The target is a bacterial protein described as a periplasmic or secreted lipoprotein.

Target sequence: MSSALPVLSGREVVRVFETFGWQVARQSVSHIIMVKEGEQVTLSVPDHREVAKGTLRSLIRTAGITVQEFVSGMR

Starting nanobody, numbered sequentially along the chain: QLQLVESGGGLVQAGGSLRLSCTASGSTSLMGWFRQGPGKEREFVAVITGSGGSTYYVDSVKGRFTISRDNAKNTLYLQMNSLKSEDTAVYYCAARSASDVRLYRYWGKGTRVTVSS

Computed backbone of the complex, before any changes:
Amino acid sequence: MSSALPVLSGREVVRVFETFGWQVARQSVSHIIMVKEGEQVTLSVPDHREVAKGTLRSLIRTAGITVQEFVSGMR
Amino acid sequence: QLQLVESGGGLVQAGGSLRLSCTASGSTSLMGWFRQGPGKEREFVAVITGSGGSTYYVDSVKGRFTISRDNAKNTLYLQMNSLKSEDTAVYYCAARSASDVRLYRYWGKGTRVTVSS
Repeated sequence: MSSALPVLSGREVVRVFETFGWQVARQSVSHIIMVKEGEQVTLSVPDHREVAKGTLRSLIRTAGITVQEFVSGMR
Repeated sequence: QLQLVESGGGLVQAGGSLRLSCTASGSTSLMGWFRQGPGKEREFVAVITGSGGSTYYVDSVKGRFTISRDNAKNTLYLQMNSLKSEDTAVYYCAARSASDVRLYRYWGKGTRVTVSS
């Protein structure tokens, strides 16, 4: 299902990535840094009330999952 | 209760090196180093994942500091090279247990690093 992503806050985005093994490593005023065991890349999630959908799609690609997998973790 | 004990701090000249250690009393997952310089708030330095497969550093220490761990010894390390006076701080080891979703619940008492010019 390649449906449009809903509007999510930064914290909601973080919670979904946690279901895929990402862990919060650092919280700052503007961004939340996440790491995952064995992954050399990090996620930098804006801590906004509303994360831009382009930013969210980029984070999903960096995380190495599909939009469908991301949406399945929202349940 | 998980206990963390740091060691290895001391006085060193600018450009020098130190290696900090932190021994945990039990198994841990995410572990990190933080520091607090004179008159400053505690700041993040580096983090390493449970297996040691992934690391992340604050920009000011990239290329100079290396975080590592030896899980057989329950020990976290911070190799600090090319030290600068601004690295002067109390360095704290911090850990997140596998069962605790809080970011860093467990903290050591710190080890002091003083970099003289």

All structures here are computed models of the target with its binder, and every binding outcome is a prediction drawn from them, not a measurement.

The binder with S51R is predicted to outbind the starting design. Binder S51 lies against E37 in a target loop and hydrogen bonds to it through both backbone and hydroxyl. Arginine gives up the side-chain bond but keeps the backbone bond and the packing. No salt bridge appears, although a positive charge near the acidic E37 and E39 may account for the gain. This variant becomes the current lead.

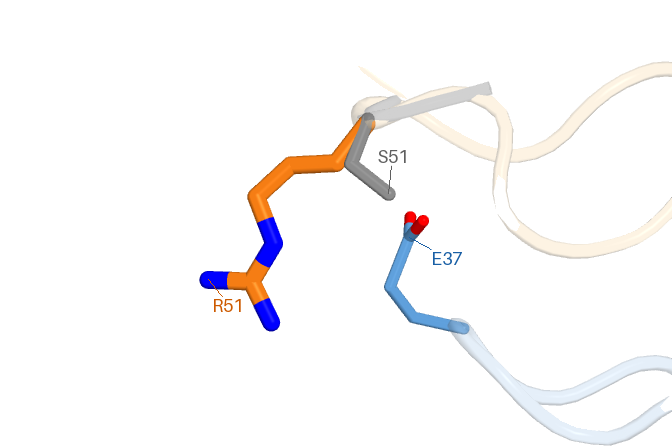
S51R beside target E37, with the old side chain in gray, the new one in orange and the target residue in blue. Dashes in these pictures mark polar contacts in a single prediction; some don't hold up in repeat predictions, and the text doesn't count them.

Following V47M, the binder is expected to hold the target less tightly than the current lead does. Valine rests on target A25, and the longer methionine also reaches V35. Elsewhere, binder L30, Y56 and R102 gain contacts with target Q23, R26 and E18, respectively, while T49 loses its packing against V35 and Y56 against T42. The extra length seems to disturb the fit of neighboring residues, and valine stays.

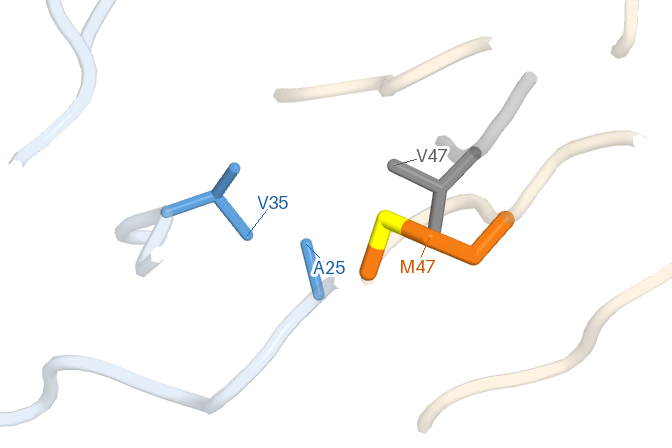
V47M with target A25 and V35.

Owing to R102L, the modeled complex weakens. Neither arginine nor leucine makes a lasting contact with the target from this position, so the contacts do not explain the loss. The mutation is dropped.

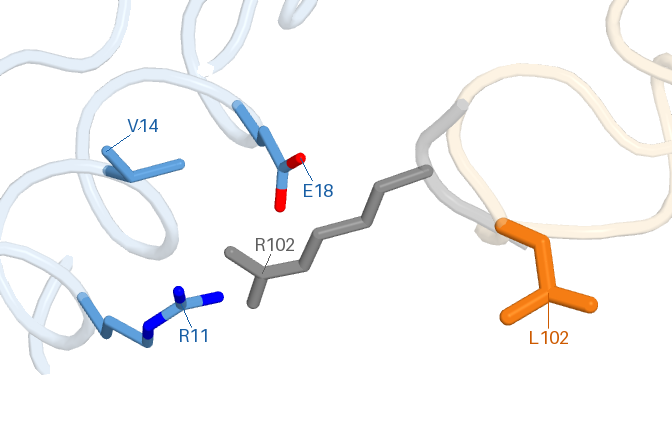
R102L with target R11, V14 and E18.

The model estimates that R96I diminishes binding. In the current lead, binder R96 donates a hydrogen bond to the backbone of target V24. Isoleucine has no side-chain donor and finds no stable contact in its place. The lost bond may contribute, or a branched, nonpolar side chain may suit this site poorly. The lead is unchanged.

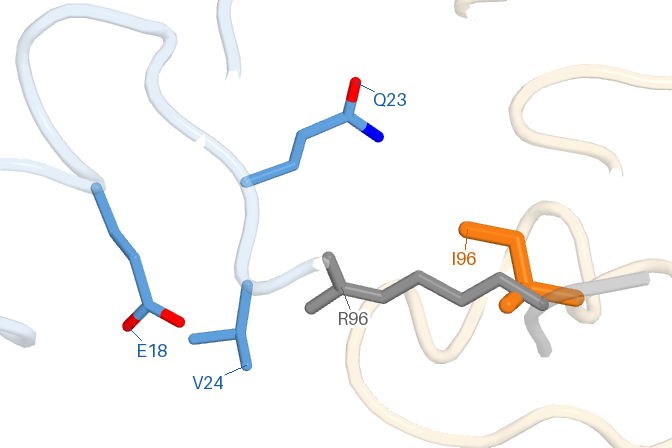
R96I with target E18, Q23 and V24.

The binder with L30Q is predicted to underperform the current lead by a wide margin. Leucine only grazes target Q23, V24, A25 and V35, yet with glutamine the binder can no longer be placed reliably on the target. A polar amide may be poorly accommodated beside this largely nonpolar patch, though there are no dependable new contacts to confirm it. Leucine is retained.

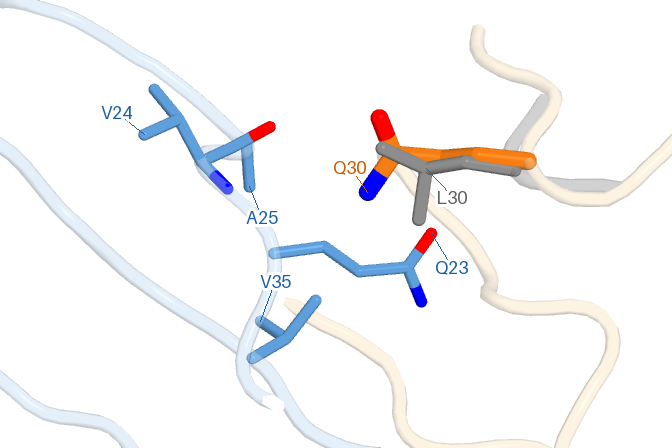
L30Q, with the variant laid onto the earlier design's pose, beside target Q23, V24, A25 and V35.

Following Y104D, the binder is expected to bind less tightly. The hydroxyl of binder Y104 hydrogen bonds to the backbone of A25 in a target strand. Aspartate is much shorter and makes no persistent contact, which suggests that the position needs the reach of tyrosine. The lead keeps Y104.

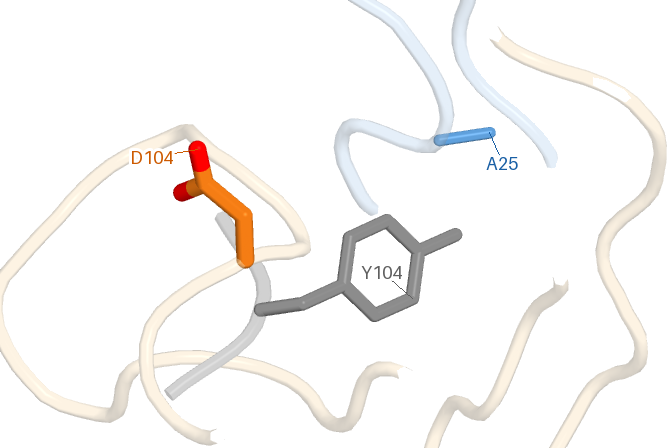
Y104D with target A25.

With R102Y, the complex is predicted to weaken. The aromatic ring, like the arginine it replaces, has no consistent partner on the target. The contacts again offer no explanation, and R102 remains.

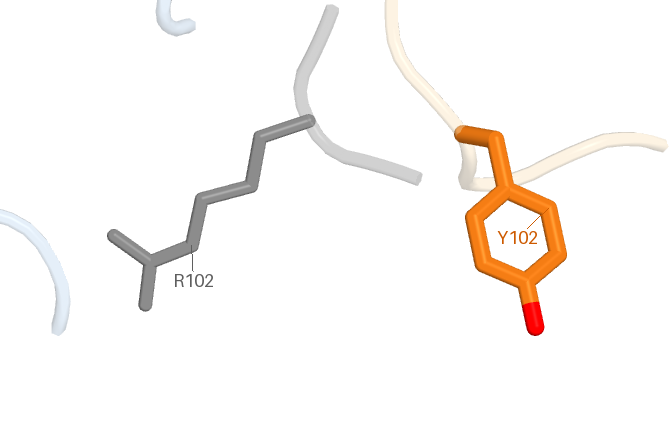
R102Y, with the old binder laid onto the new pose and no target residue near enough to be drawn.

The model estimates that G53T boosts binding. Binder G53 hydrogen bonds through its backbone to target E37 and Q40, whereas threonine uses its hydroxyl to bond to E37 and to the backbone of G38. Nearby, the bonds from the binder's G52 backbone to E37 and from S54 to the G38 backbone disappear. A small hydroxyl side chain facing the target loop appears to outweigh these losses, and S51R/G53T becomes the current lead.

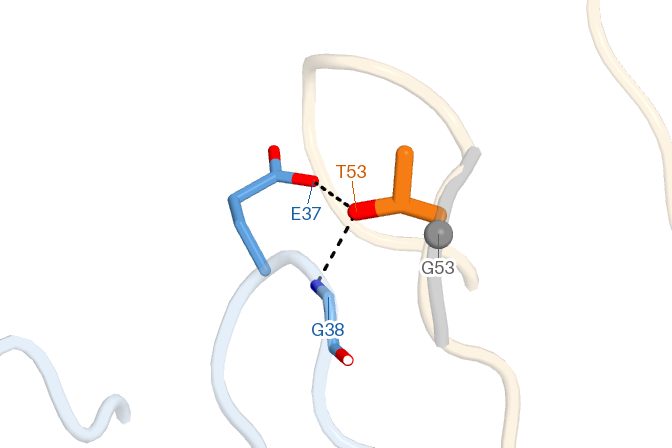
G53T with target E37 and G38.

The binder with Y104L falls far short of the current lead in predicted binding. Leucine cannot reproduce the hydrogen bond from tyrosine to the backbone of target A25, and it settles into no packing contact instead. Hydrophobic bulk alone seems insufficient here, and the mutation is discarded.

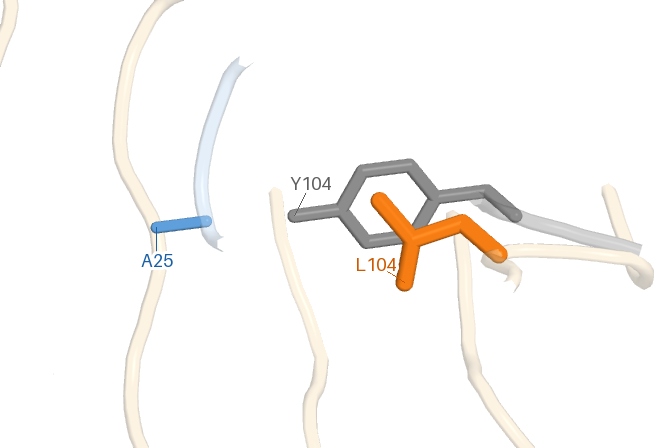
Y104L with target A25.

Following L30W, the binder is expected to bind much less tightly. In the current lead, binder L30 rests against target Q23, but the tryptophan variant yields no trustworthy arrangement of the complex. The indole may be too large for the space. Together with L30Q, this suggests that both size and nonpolar character matter, and leucine stays.

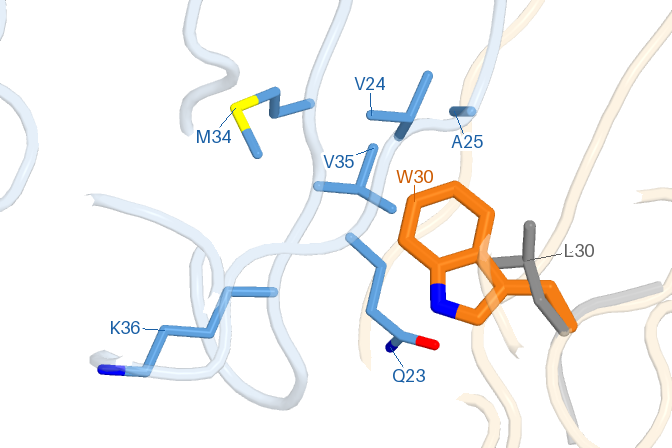
L30W, with the variant laid onto the earlier design's pose, beside target Q23, V24, A25, M34, V35 and K36.

Owing to S54R, the modeled complex weakens sharply. Arginine preserves the hydrogen bond that serine makes to the backbone of target E39 and adds packing against Q40. Binder R96 also comes to rest on target V24, and binder R102 forms a salt bridge with E18. These added contacts do not explain the decline, although fitting a long, charged side chain against the loop could be costly. Serine is kept.

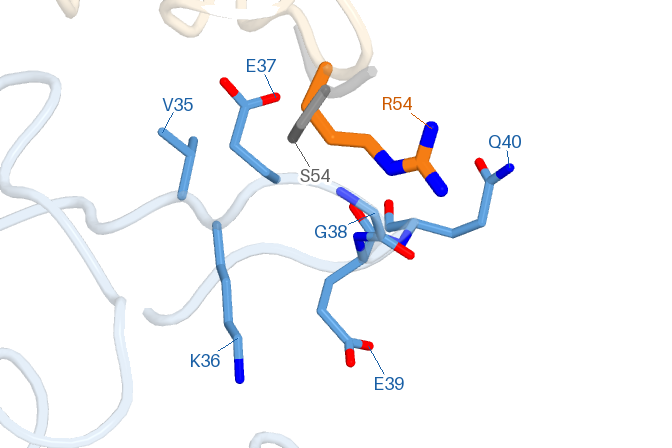
S54R with target V35, K36, E37, G38, E39 and Q40.

The model estimates that T49Y greatly diminishes binding. Binder T49 sits against target V35 and E37 and hydrogen bonds to E37, so its methyl and hydroxyl suit a spot where a nonpolar strand residue adjoins an acidic loop. With tyrosine, the position of the binder becomes uncertain. The ring probably crowds this junction and carries its hydroxyl too far out, and the lead retains threonine.

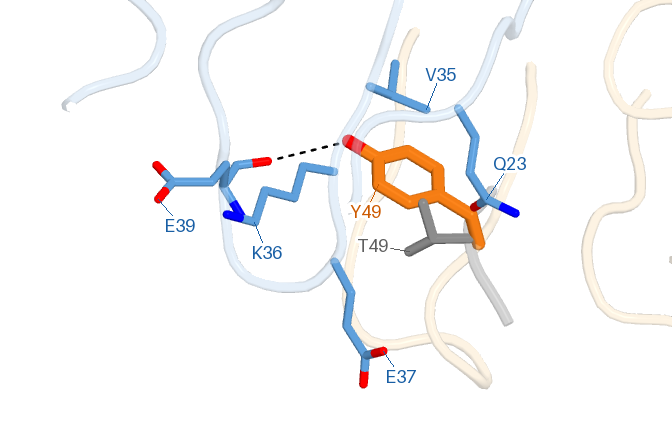
T49Y with target Q23, V35, K36, E37 and E39.

The binder with Y104V is predicted to underperform the current lead. Valine loses the hydrogen bond to the backbone of target A25 and has no regular contact of its own. Aspartate, leucine and valine all share this defect, which supports a need for a long side chain with a hydrogen-bonding tip. Y104 is preserved.

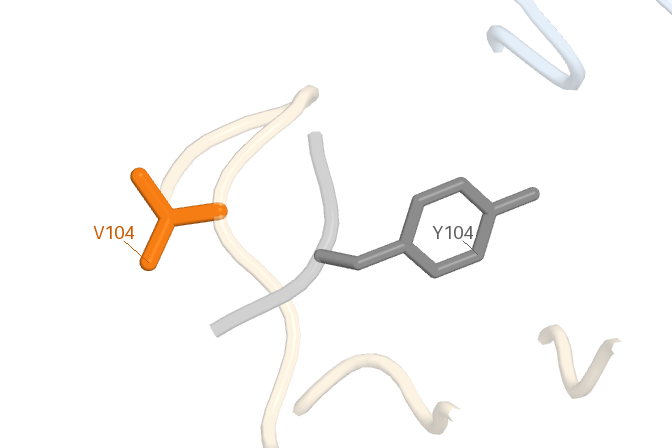
Y104V, with the old binder laid onto the new pose and no target residue close enough to be shown.

Following S54Y, the binder is expected to hold the target far less tightly. Serine bonds to the backbone of target E39, while the tyrosine variant has no well-defined binding mode. Arginine and tyrosine differ in chemistry but are both large, so limited room beside the loop is a plausible common cause. The lead keeps S54.

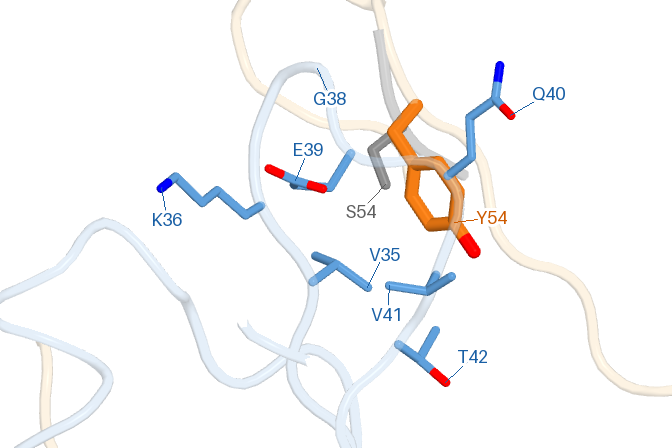
S54Y with target V35, K36, G38, E39, Q40, V41 and T42.

Owing to R96N, the modeled complex strengthens. In the current lead, binder R96 forms a salt bridge with target E18. Asparagine gives this up and has no sustained contact with the target, but binder Y104 now packs against A25. The benefit may therefore be indirect, with a compact polar residue letting the tyrosine settle. Isoleucine at this position lowers predicted binding, albeit in an earlier lead, so removing arginine is probably not enough by itself. S51R/G53T/R96N becomes the current lead.

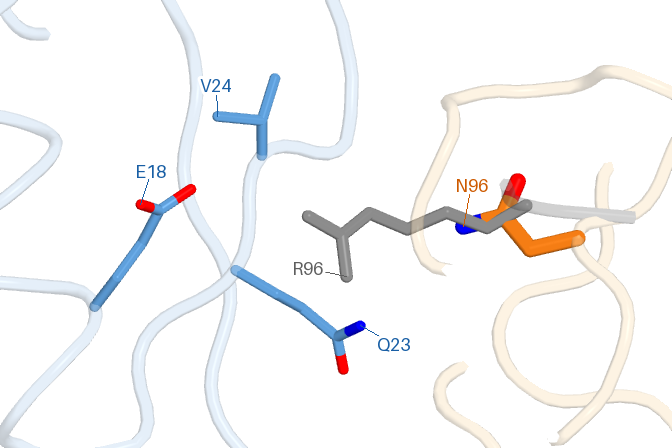
R96N with target E18, Q23 and V24.

The model estimates that Y56S reduces binding. Binder Y56 hydrogen bonds to target R26 and lays its ring against I33 and T42, whereas serine merely brushes V35 and T42. A hydroxyl on so short a side chain apparently replaces neither the reach nor the packing surface of tyrosine, and the mutation is set aside.

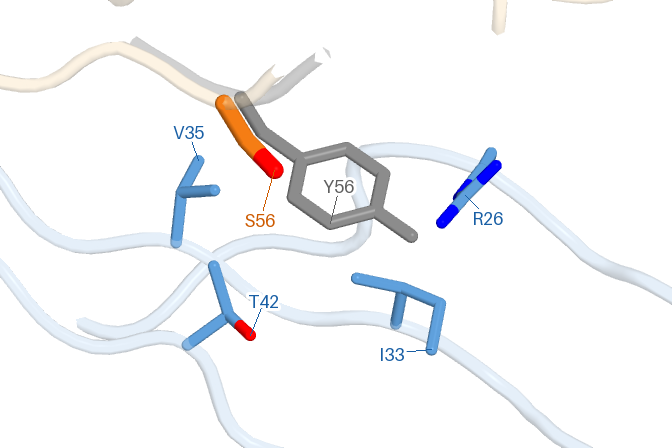
Y56S with target R26, I33, V35 and T42.

The binder with G52L is predicted to perform far below the current lead. Glycine makes only glancing contact with target E37, while leucine gains a backbone hydrogen bond to it and packs against E37 and G38. However, the adjacent binder residue T53 loses its backbone and side-chain bonds to E37 and its bond to the G38 backbone. Glycine may permit a turn geometry that presents T53 to the target, and it is retained.

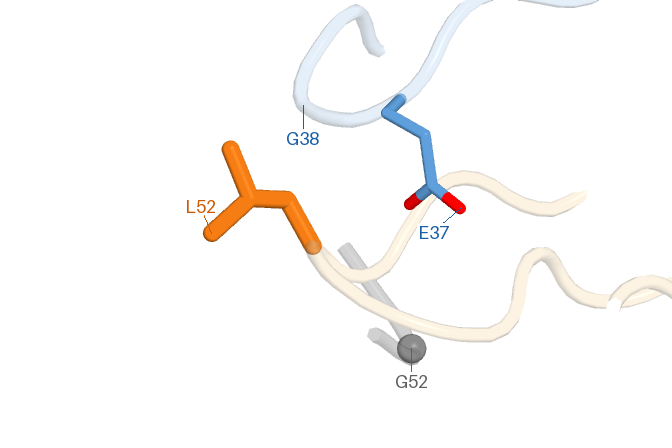
G52L, with the old binder laid onto the new pose, beside target E37 and G38.

The best design overall is S51R/G53T/R96N, which is predicted to bind far better than the starting nanobody and has a confidently modeled interface.

Its sequence is: QLQLVESGGGLVQAGGSLRLSCTASGSTSLMGWFRQGPGKEREFVAVITGRGTSTYYVDSVKGRFTISRDNAKNTLYLQMNSLKSEDTAVYYCAANSASDVRLYRYWGKGTRVTVSS

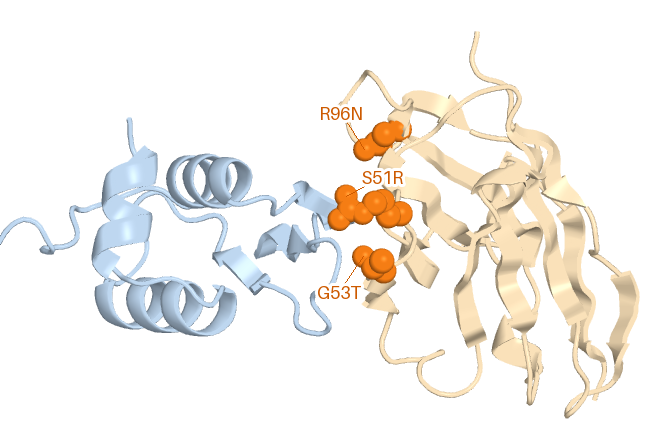
The whole final complex, with the target in pale blue, the binder in pale orange and the side chains of S51R/G53T/R96N as orange spheres.

The predictions favor a binder that meets the target loop from K36 to Q40 with hydrogen bonds centered on E37. Binder T49, G50, R51 and T53 all bond to that glutamate, while T53 and S54 also engage the loop backbone. Among the residues compared, the preference is for small hydroxyl side chains at binder positions 49, 53 and 54, arginine at 51 and glycine at 52.

Along the target strands, the favored design places medium-sized aliphatic side chains, with binder L30 on Q23, V47 on A25 and L103 on V24 and A25, and sets F44 against R26, although F44 and L103 are untested by mutation. Tyrosine is preferred at binder positions 56 and 104, where it combines packing with a hydrogen bond to target R26 and the A25 backbone, respectively. Asparagine at 96 and arginine at 102 are also favored, despite lacking stable target contacts in this design.

The predictions argue against bulky residues at binder positions 49, 52 and 54, a polar or oversized residue at 30, a longer one at 47, isoleucine at 96, and shorter substitutes for either interface tyrosine. They also caution against judging a mutation by the contacts it adds, since V47M, S54R and G52L each create new ones and still lower predicted binding.